Mutational analysis of a minibinder against the sigma factor TcsR

The binder covers a largely helical surface toward the C-terminal end of TcsR, an RNA polymerase sigma factor from Paraclostridium sordellii, where hydrophobic side chains lie among charged ones. All structures and outcomes described here are computed from models of the binding interface, and none is measured.

Target sequence: MSNLYESIRKYKCGYIEEILNILDMFDPLLNKFQRNSCYEDMKSELSLFMFNLIDNFPLEKDCFKEDKFIINYIYKALKNKFIQVNKLHQKIKSCESNIDIVALNNCDYSNLLSFVIFEDIIKDLTQNEKNIIRKIYLDRLRESEISRELNISRQAVNKTHLRALEKLKKLIN

Starting binder, 64 residues: SSFDFPDPRDREIYREIMRLLDALGASNNPSVMRLFDRILREANRRERLIVLRILRDVVRVAQR

Computed backbone of the complex, before any changes:
Amino acid sequence: MSNLYESIRKYKCGYIEEILNILDMFDPLLNKFQRNSCYEDMKSELSLFMFNLIDNFPLEKDCFKEDKFIINYIYKALKNKFIQVNKLHQKIKSCESNIDIVALNNCDYSNLLSFVIFEDIIKDLTQNEKNIIRKIYLDRLRESEISRELNISRQAVNKTHLRALEKLKKLIN
Amino acid sequence: SSFDFPDPRDREIYREIMRLLDALGASNNPSVMRLFDRILREANRRERLIVLRILRDVVRVAQR
Repeated sequence: MSNLYESIRKYKCGYIEEILNILDMFDPLLNKFQRNSCYEDMKSELSLFMFNLIDNFPLEKDCFKEDKFIINYIYKALKNKFIQVNKLHQKIKSCESNIDIVALNNCDYSNLLSFVIFEDIIKDLTQNEKNIIRKIYLDRLRESEISRELNISRQAVNKTHLRALEKLKKLIN
Repeated sequence: SSFDFPDPRDREIYREIMRLLDALGASNNPSVMRLFDRILREANRRERLIVLRILRDVVRVAQR
């Protein structure tokens, strides 16, 4: 059994202080998210989210017997929560309403509606261009994050992004 | 002027979208205007903000 798997199992079996060991393991990542946010309580919000994530962690899945899959699952969940919370606090500063924030938190239905309208705008882009545009504008990822996810250079991501924007400019003009 | 938005923030978002479309020359292209009219009629605020962010970046590319 992996160290992280065992820590989560112990926590769920009643060793409640084990959550502190799990949070310490992810503390560098939580600090990185805090530094990349304008919201001063981002680390606290993500820590509370992580507490709930661990409470509901699906340990019964066989893939989670290896730590790398647990780490990836937690990382992806934290990143998605960071994007949601960061969008919330950017929107508060930029004249957005709390109604849209509630819709985003009920995410599967809202994402489906955004997907339909967004696809009309980008319908004539290449598949690579669409993928980059979706990651930037729907997923709110930075080009450096996209570069790491797709294992391509930042320059390749940037060139694709700019090509997509130039095509959209020509569509609008 | 084609939509009533009771929340002032939604009116501001709409106004900014229309300003950016005009800056890009969309008023000279009826097909583009019909596309964005349909988008704005069907969109919620989240979707309008996505459109706004894209349009801001398109304008930024155009101003090079």

Initially, binder residues L24, V32 and F36 gather around target I172. On binder helix 2, I39 rests against target I117 and I121, and R38 forms a salt bridge with target D120. Helix 3 runs past target S114, F118, Y137, L138, L165 and K169. Each trial mutates the best design so far, called the parent sequence.

Trial 1 makes E12Q in helix 1, where the glutamate has no lasting target contact. For this variant, the predicted affinity holds steady, and the parent sequence stays. The binder shifts, bringing Q12 against target I16 and R9 against target Y11 and F51, to no evident benefit.

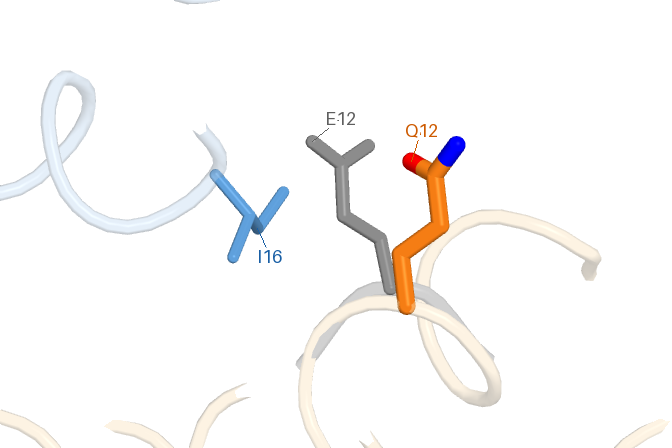
E12Q near target I16, with the old side chain in gray, the new one in orange and target residues in blue. Dashes in these pictures mark polar contacts in a single prediction; the text goes by what most predictions agree on, which may be fewer bonds.

Trial 2 makes S27A at a loop serine that does not engage the target. The binder's modelled hold is essentially unchanged, and the mutation is set aside. A27 also stays clear, although the binder moves and its R9 meets target L48, F51 and N52.

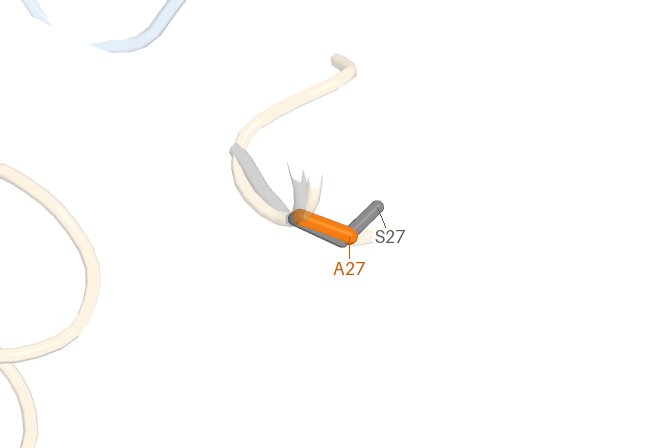
S27A, with no target residue close enough to draw.

Trial 3 introduces L49N in helix 3, where the leucine makes no consistent target contact. With L49N, predicted binding improves, and the mutation is carried forward. N49 likewise stays off the target, but binder R53, a turn away, gains a hydrogen bond to the backbone of target Y137, so the benefit may be indirect.

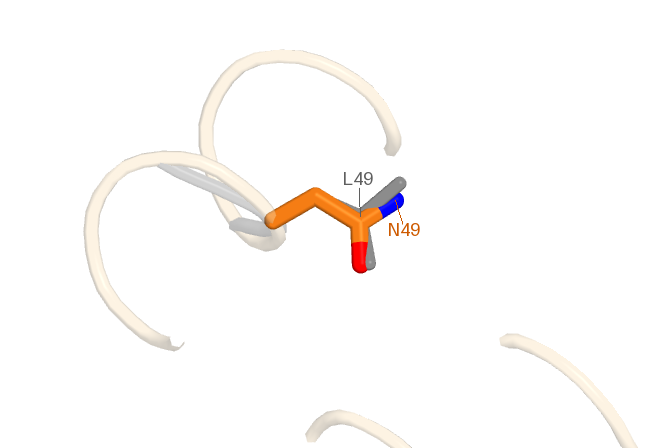
L49N, with no target residue in drawing range.

Trial 4 pairs A26G, at a loop residue grazing target I172, with L35M, at a helix 2 residue grazing target D120. Binding rises, per the model, and both join the parent sequence. M35 additionally brushes target L171, and binder V58 meets target L165. Flexible methionine may fit this spot more easily, but neither mutation can be credited alone.

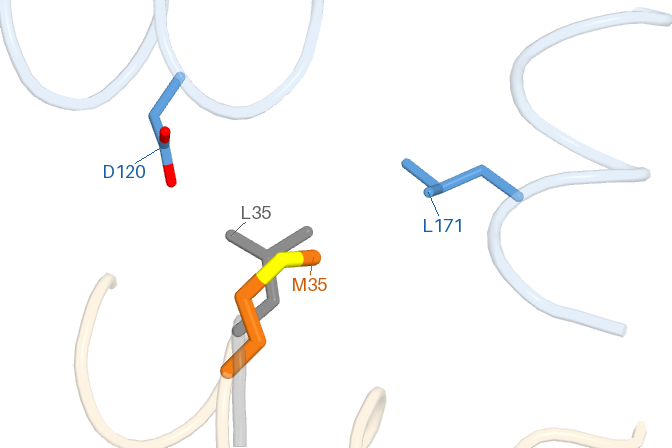
L35M beside target D120 and L171.

Trial 5 makes E42R in helix 2, where the glutamate lightly contacts target I117. The modelled interface is far less stable, and the mutation is dropped. R42 lies against target F69, N72, V116 and I117 in a shifted pose, while binder L21 and L24 lose target I172 and F36 loses target I121. The longer, oppositely charged side chain appears to favor a placement that sacrifices hydrophobic packing.

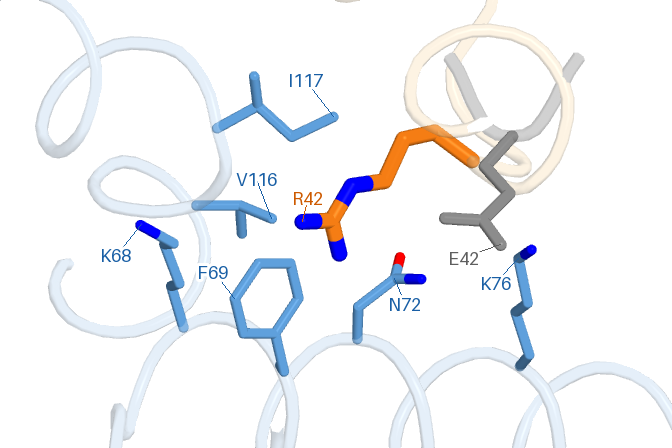
E42R with target F69, N72, V116 and I117.

Trial 6 combines R46M and V61W in helix 3, where R46 skims target S114 and L138 and V61 rests on target L165 and E166. Predicted affinity declines, and neither is kept. M46 meets target N111, and W61 extends to target L162 and K169, but binder V58 loses target L165. The bulky tryptophan may displace its neighbor, although R46M could also be responsible.

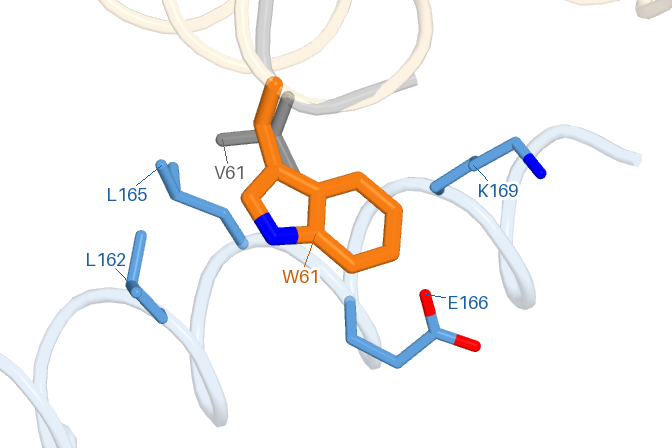
V61W with target L162, L165, E166 and K169.

Trial 7 makes V51F and I54V in helix 3. V51 only just reaches target I121, while I54 sits against target F118 and Y137. The binder's predicted hold is about the same, so the parent sequence stays. In a shifted pose, binder F51 contacts target S114, I117, F118 and I121, while V54 gives up target F118, and binder F36 and I39 lose target I121. The gains and losses may cancel.

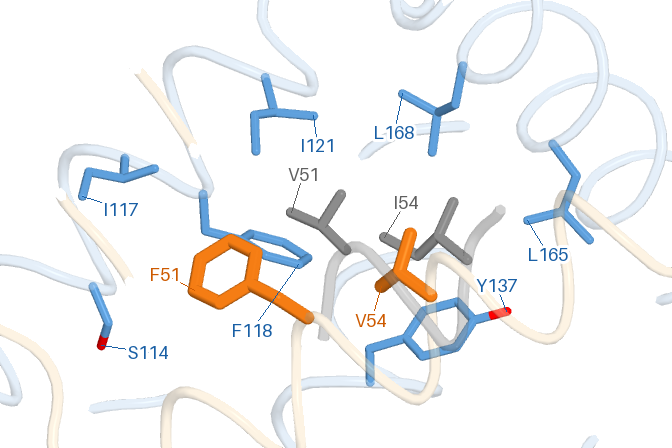
V51F and I54V with target S114, I117, F118, I121 and Y137.

Trial 8 tests I54L alone, at the same contact with target F118 and Y137. With I54L, modelled binding holds steady, and the mutation is not adopted. Leucine keeps both partners and adds target L168, suggesting that an aliphatic side chain of equal size fits comparably.

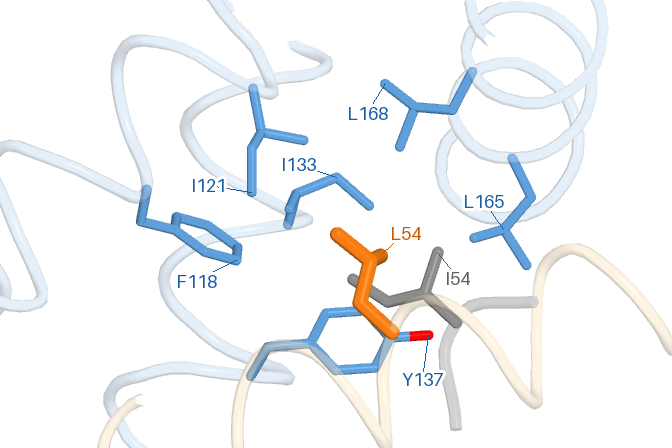
I54L with target F118, Y137, L165 and L168.

Trial 9 places an aromatic ring at that site with I54F. Binding drops, per the model, and isoleucine stays. F54 adds target I121, I122, I133, L165 and L168, while binder L21 loses target I172 and V58 loses target L165. Those losses also accompany I54L, so they do not explain the decline. The ring may simply be too large to sit comfortably.

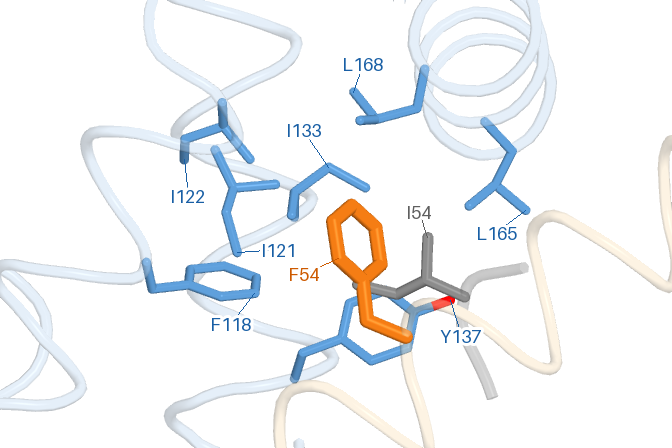
I54F among target F118, I121, I122, I133, Y137, L165 and L168.

Trial 10 makes L55Y in helix 3, where the leucine has only marginal contact with target I172. The interface is predicted to be far less stable, and the mutation is discarded. The binder cannot be placed reliably, so its new contacts are unknown. Tyrosine might disturb packing between the binder's own helices.

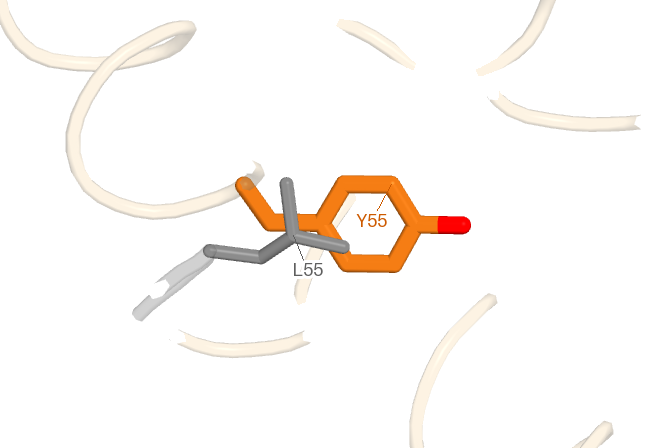
L55Y, with the old binder overlaid on the new pose and no target residue near enough to draw.

Trial 11 makes E47N in helix 3, where the glutamate brushes target L113, S114 and I117. For this variant, computed affinity declines, and the parent sequence stands. N47 hydrogen bonds to target N111 and S114, but the binder shifts: I39 leaves target I121, and R53 loses its bonds to the backbone of target I136 and Y137. The new polar contacts apparently fail to repay those losses.

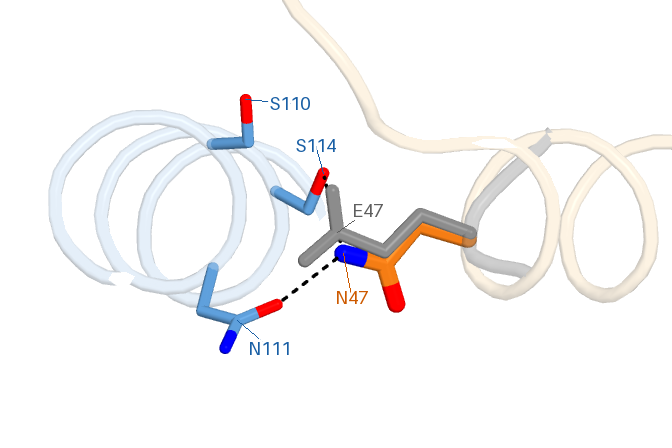
E47N with target S110, N111 and S114.

Trial 12 makes D57Y in helix 3, replacing an aspartate that hydrogen bonds to target Y137 and lies against it and target L165. The predicted hold is far weaker, and D57 is retained. No trustworthy pose emerges, so the lost hydrogen bond and the added bulk are only possible causes.

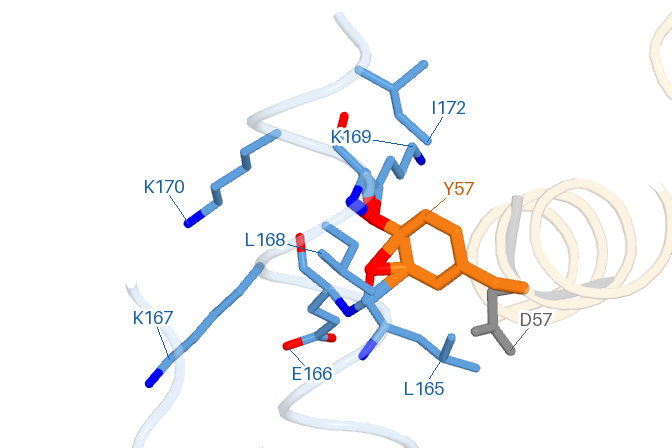
D57Y with target L165, E166, L168, K169 and I172.

Trial 13 makes R64Q at the binder's C-terminus, which has no persistent target contact. With R64Q, predicted binding improves, and the mutation enters the parent sequence. Q64 is equally detached, so the contacts do not explain the gain.

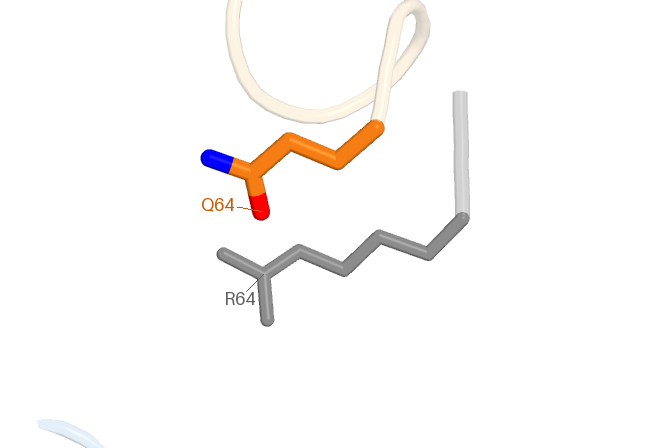
R64Q, with no target residue close enough to show.

Trial 14 makes E47Y, replacing a glutamate that now touches target S114 and hydrogen bonds to its backbone. Binding rises, per the model, and Y47 is carried forward. The tyrosine lies against target S114, F115, F118 and L138, while binder M35 settles on target L171 and R38 and E42 meet target I117. An aromatic ring probably suits this largely nonpolar patch better than glutamate or asparagine does.

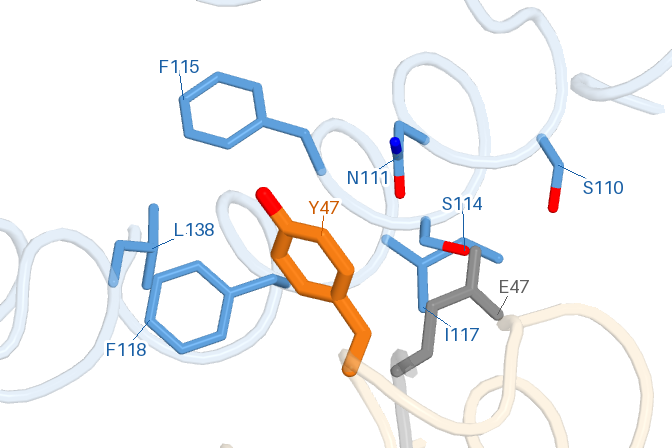
E47Y with target S114, F115, F118 and L138.

Trial 15 combines N44D with I54L. Loop residue N44 hydrogen bonds to target S110 and N111 and, through its backbone, to target S114, while I54 contacts target F118 and Y137. The modelled interface is less stable, and both mutations are dropped. D44 keeps only the backbone bond, and L54 trades target F118 for L168. Aspartate cannot donate the side-chain hydrogen bonds that asparagine can, making N44D the likelier cause, although I54L was neutral only in an earlier parent sequence.

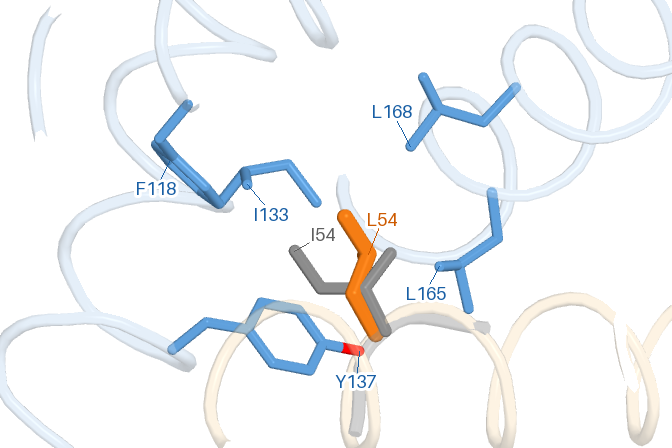
I54L with target F118, I133, Y137, L165 and L168.

Trial 16 restores the starting residue with M35L, where methionine contacts target I121 and L171. Predicted affinity holds steady, and M35 stays. Leucine rests against target D120 and I121, and binder F36 regains target I121, while R38 loses its salt bridge to target D120. Either side chain seems adequate, which hints that A26G contributed in trial 4.

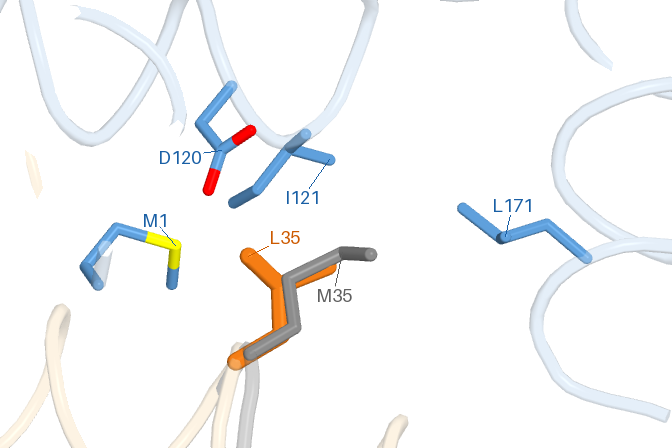
M35L with target M1, D120, I121 and L171.

Trial 17 pairs Y47Q with I54L, altering the ring on target S114, F115, F118 and L138 and the isoleucine on target F118 and Y137. The binder's computed hold is weaker, and neither is adopted. Q47 bonds to the backbone of target S110 and touches target L113 and S114, leaving the nonpolar patch, while L54 adds target L168. Losing the ring is a likely cause. However, contacts with target L171 and I172 fall away as they also do in trial 15, so I54L may share responsibility.

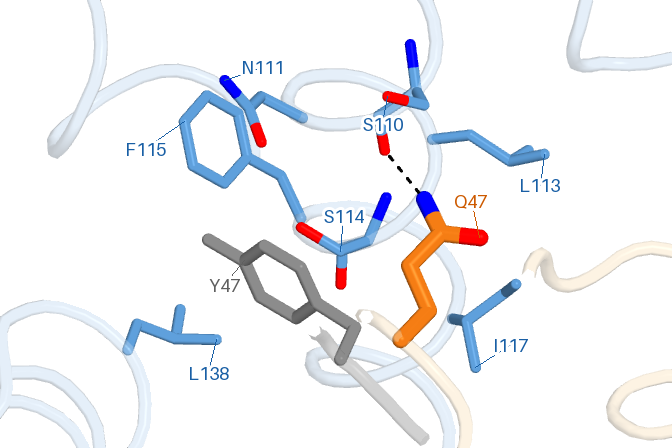
Y47Q with target S110, L113, S114, F115 and L138.

Trial 18 makes I39Y and R53V. I39 lies against target I117 and I121, and R53 bonds to the backbone of target Y137 while sitting near the like-charged target R140. With this pair, predicted binding weakens, and the parent sequence stays. Y39 adds a hydrogen bond to target D120, V53 touches target Y137 without bonding to it, and binder L24 and F36 lose target I172. These losses may outweigh any relief of charge repulsion, but the two mutations cannot be separated.

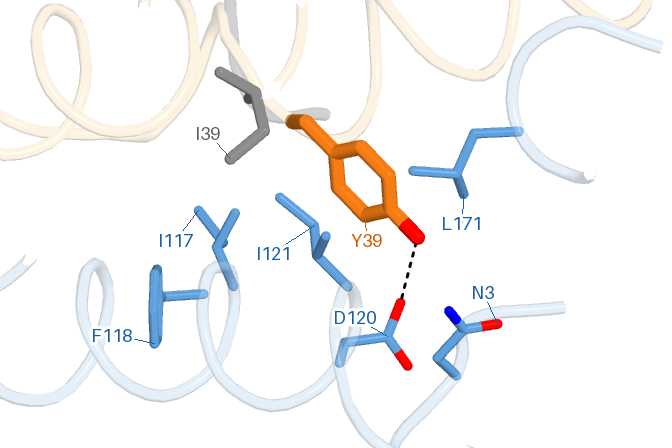
I39Y with target I117, D120 and I121.

The best design is that of trial 14, which carries A26G, L35M, E47Y, L49N and R64Q. It is predicted to bind far better than the starting binder, and its interface is modelled with confidence.

Final sequence: SSFDFPDPRDREIYREIMRLLDALGGSNNPSVMRMFDRILREANRRYRNIVLRILRDVVRVAQQ

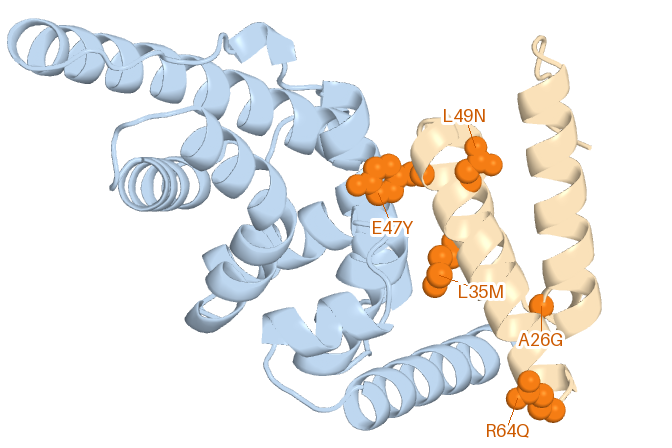
The whole final complex, with the target in pale blue, the binder in pale orange and the side chains that differ from the start as orange spheres.

The predictions favor a binder that covers this surface with well-fitted hydrophobic side chains. An aromatic residue at binder position 47, supported by I50 and a medium aliphatic residue at 54, preferably isoleucine, covers target F115, F118, Y137 and L138. Binder I39 and either methionine or leucine at 35 cover target I117 and I121, while binder L21, L24, V32 and F36 surround target I172. Compact residues at binder positions 58, 61 and 62 meet target L165 and K169.

The favored polar contacts run from binder N44 to target S110 and N111, from binder R53 and D57 to target Y137, and from binder R38 to target D67 and D120. Away from the interface, the models prefer neutral amides at binder positions 49 and 64. They disfavor aromatic rings at 54, 55 and 57, arginine at 42 and asparagine at 47, and they give little reward to new contacts won at the expense of existing packing on target I121 and I172.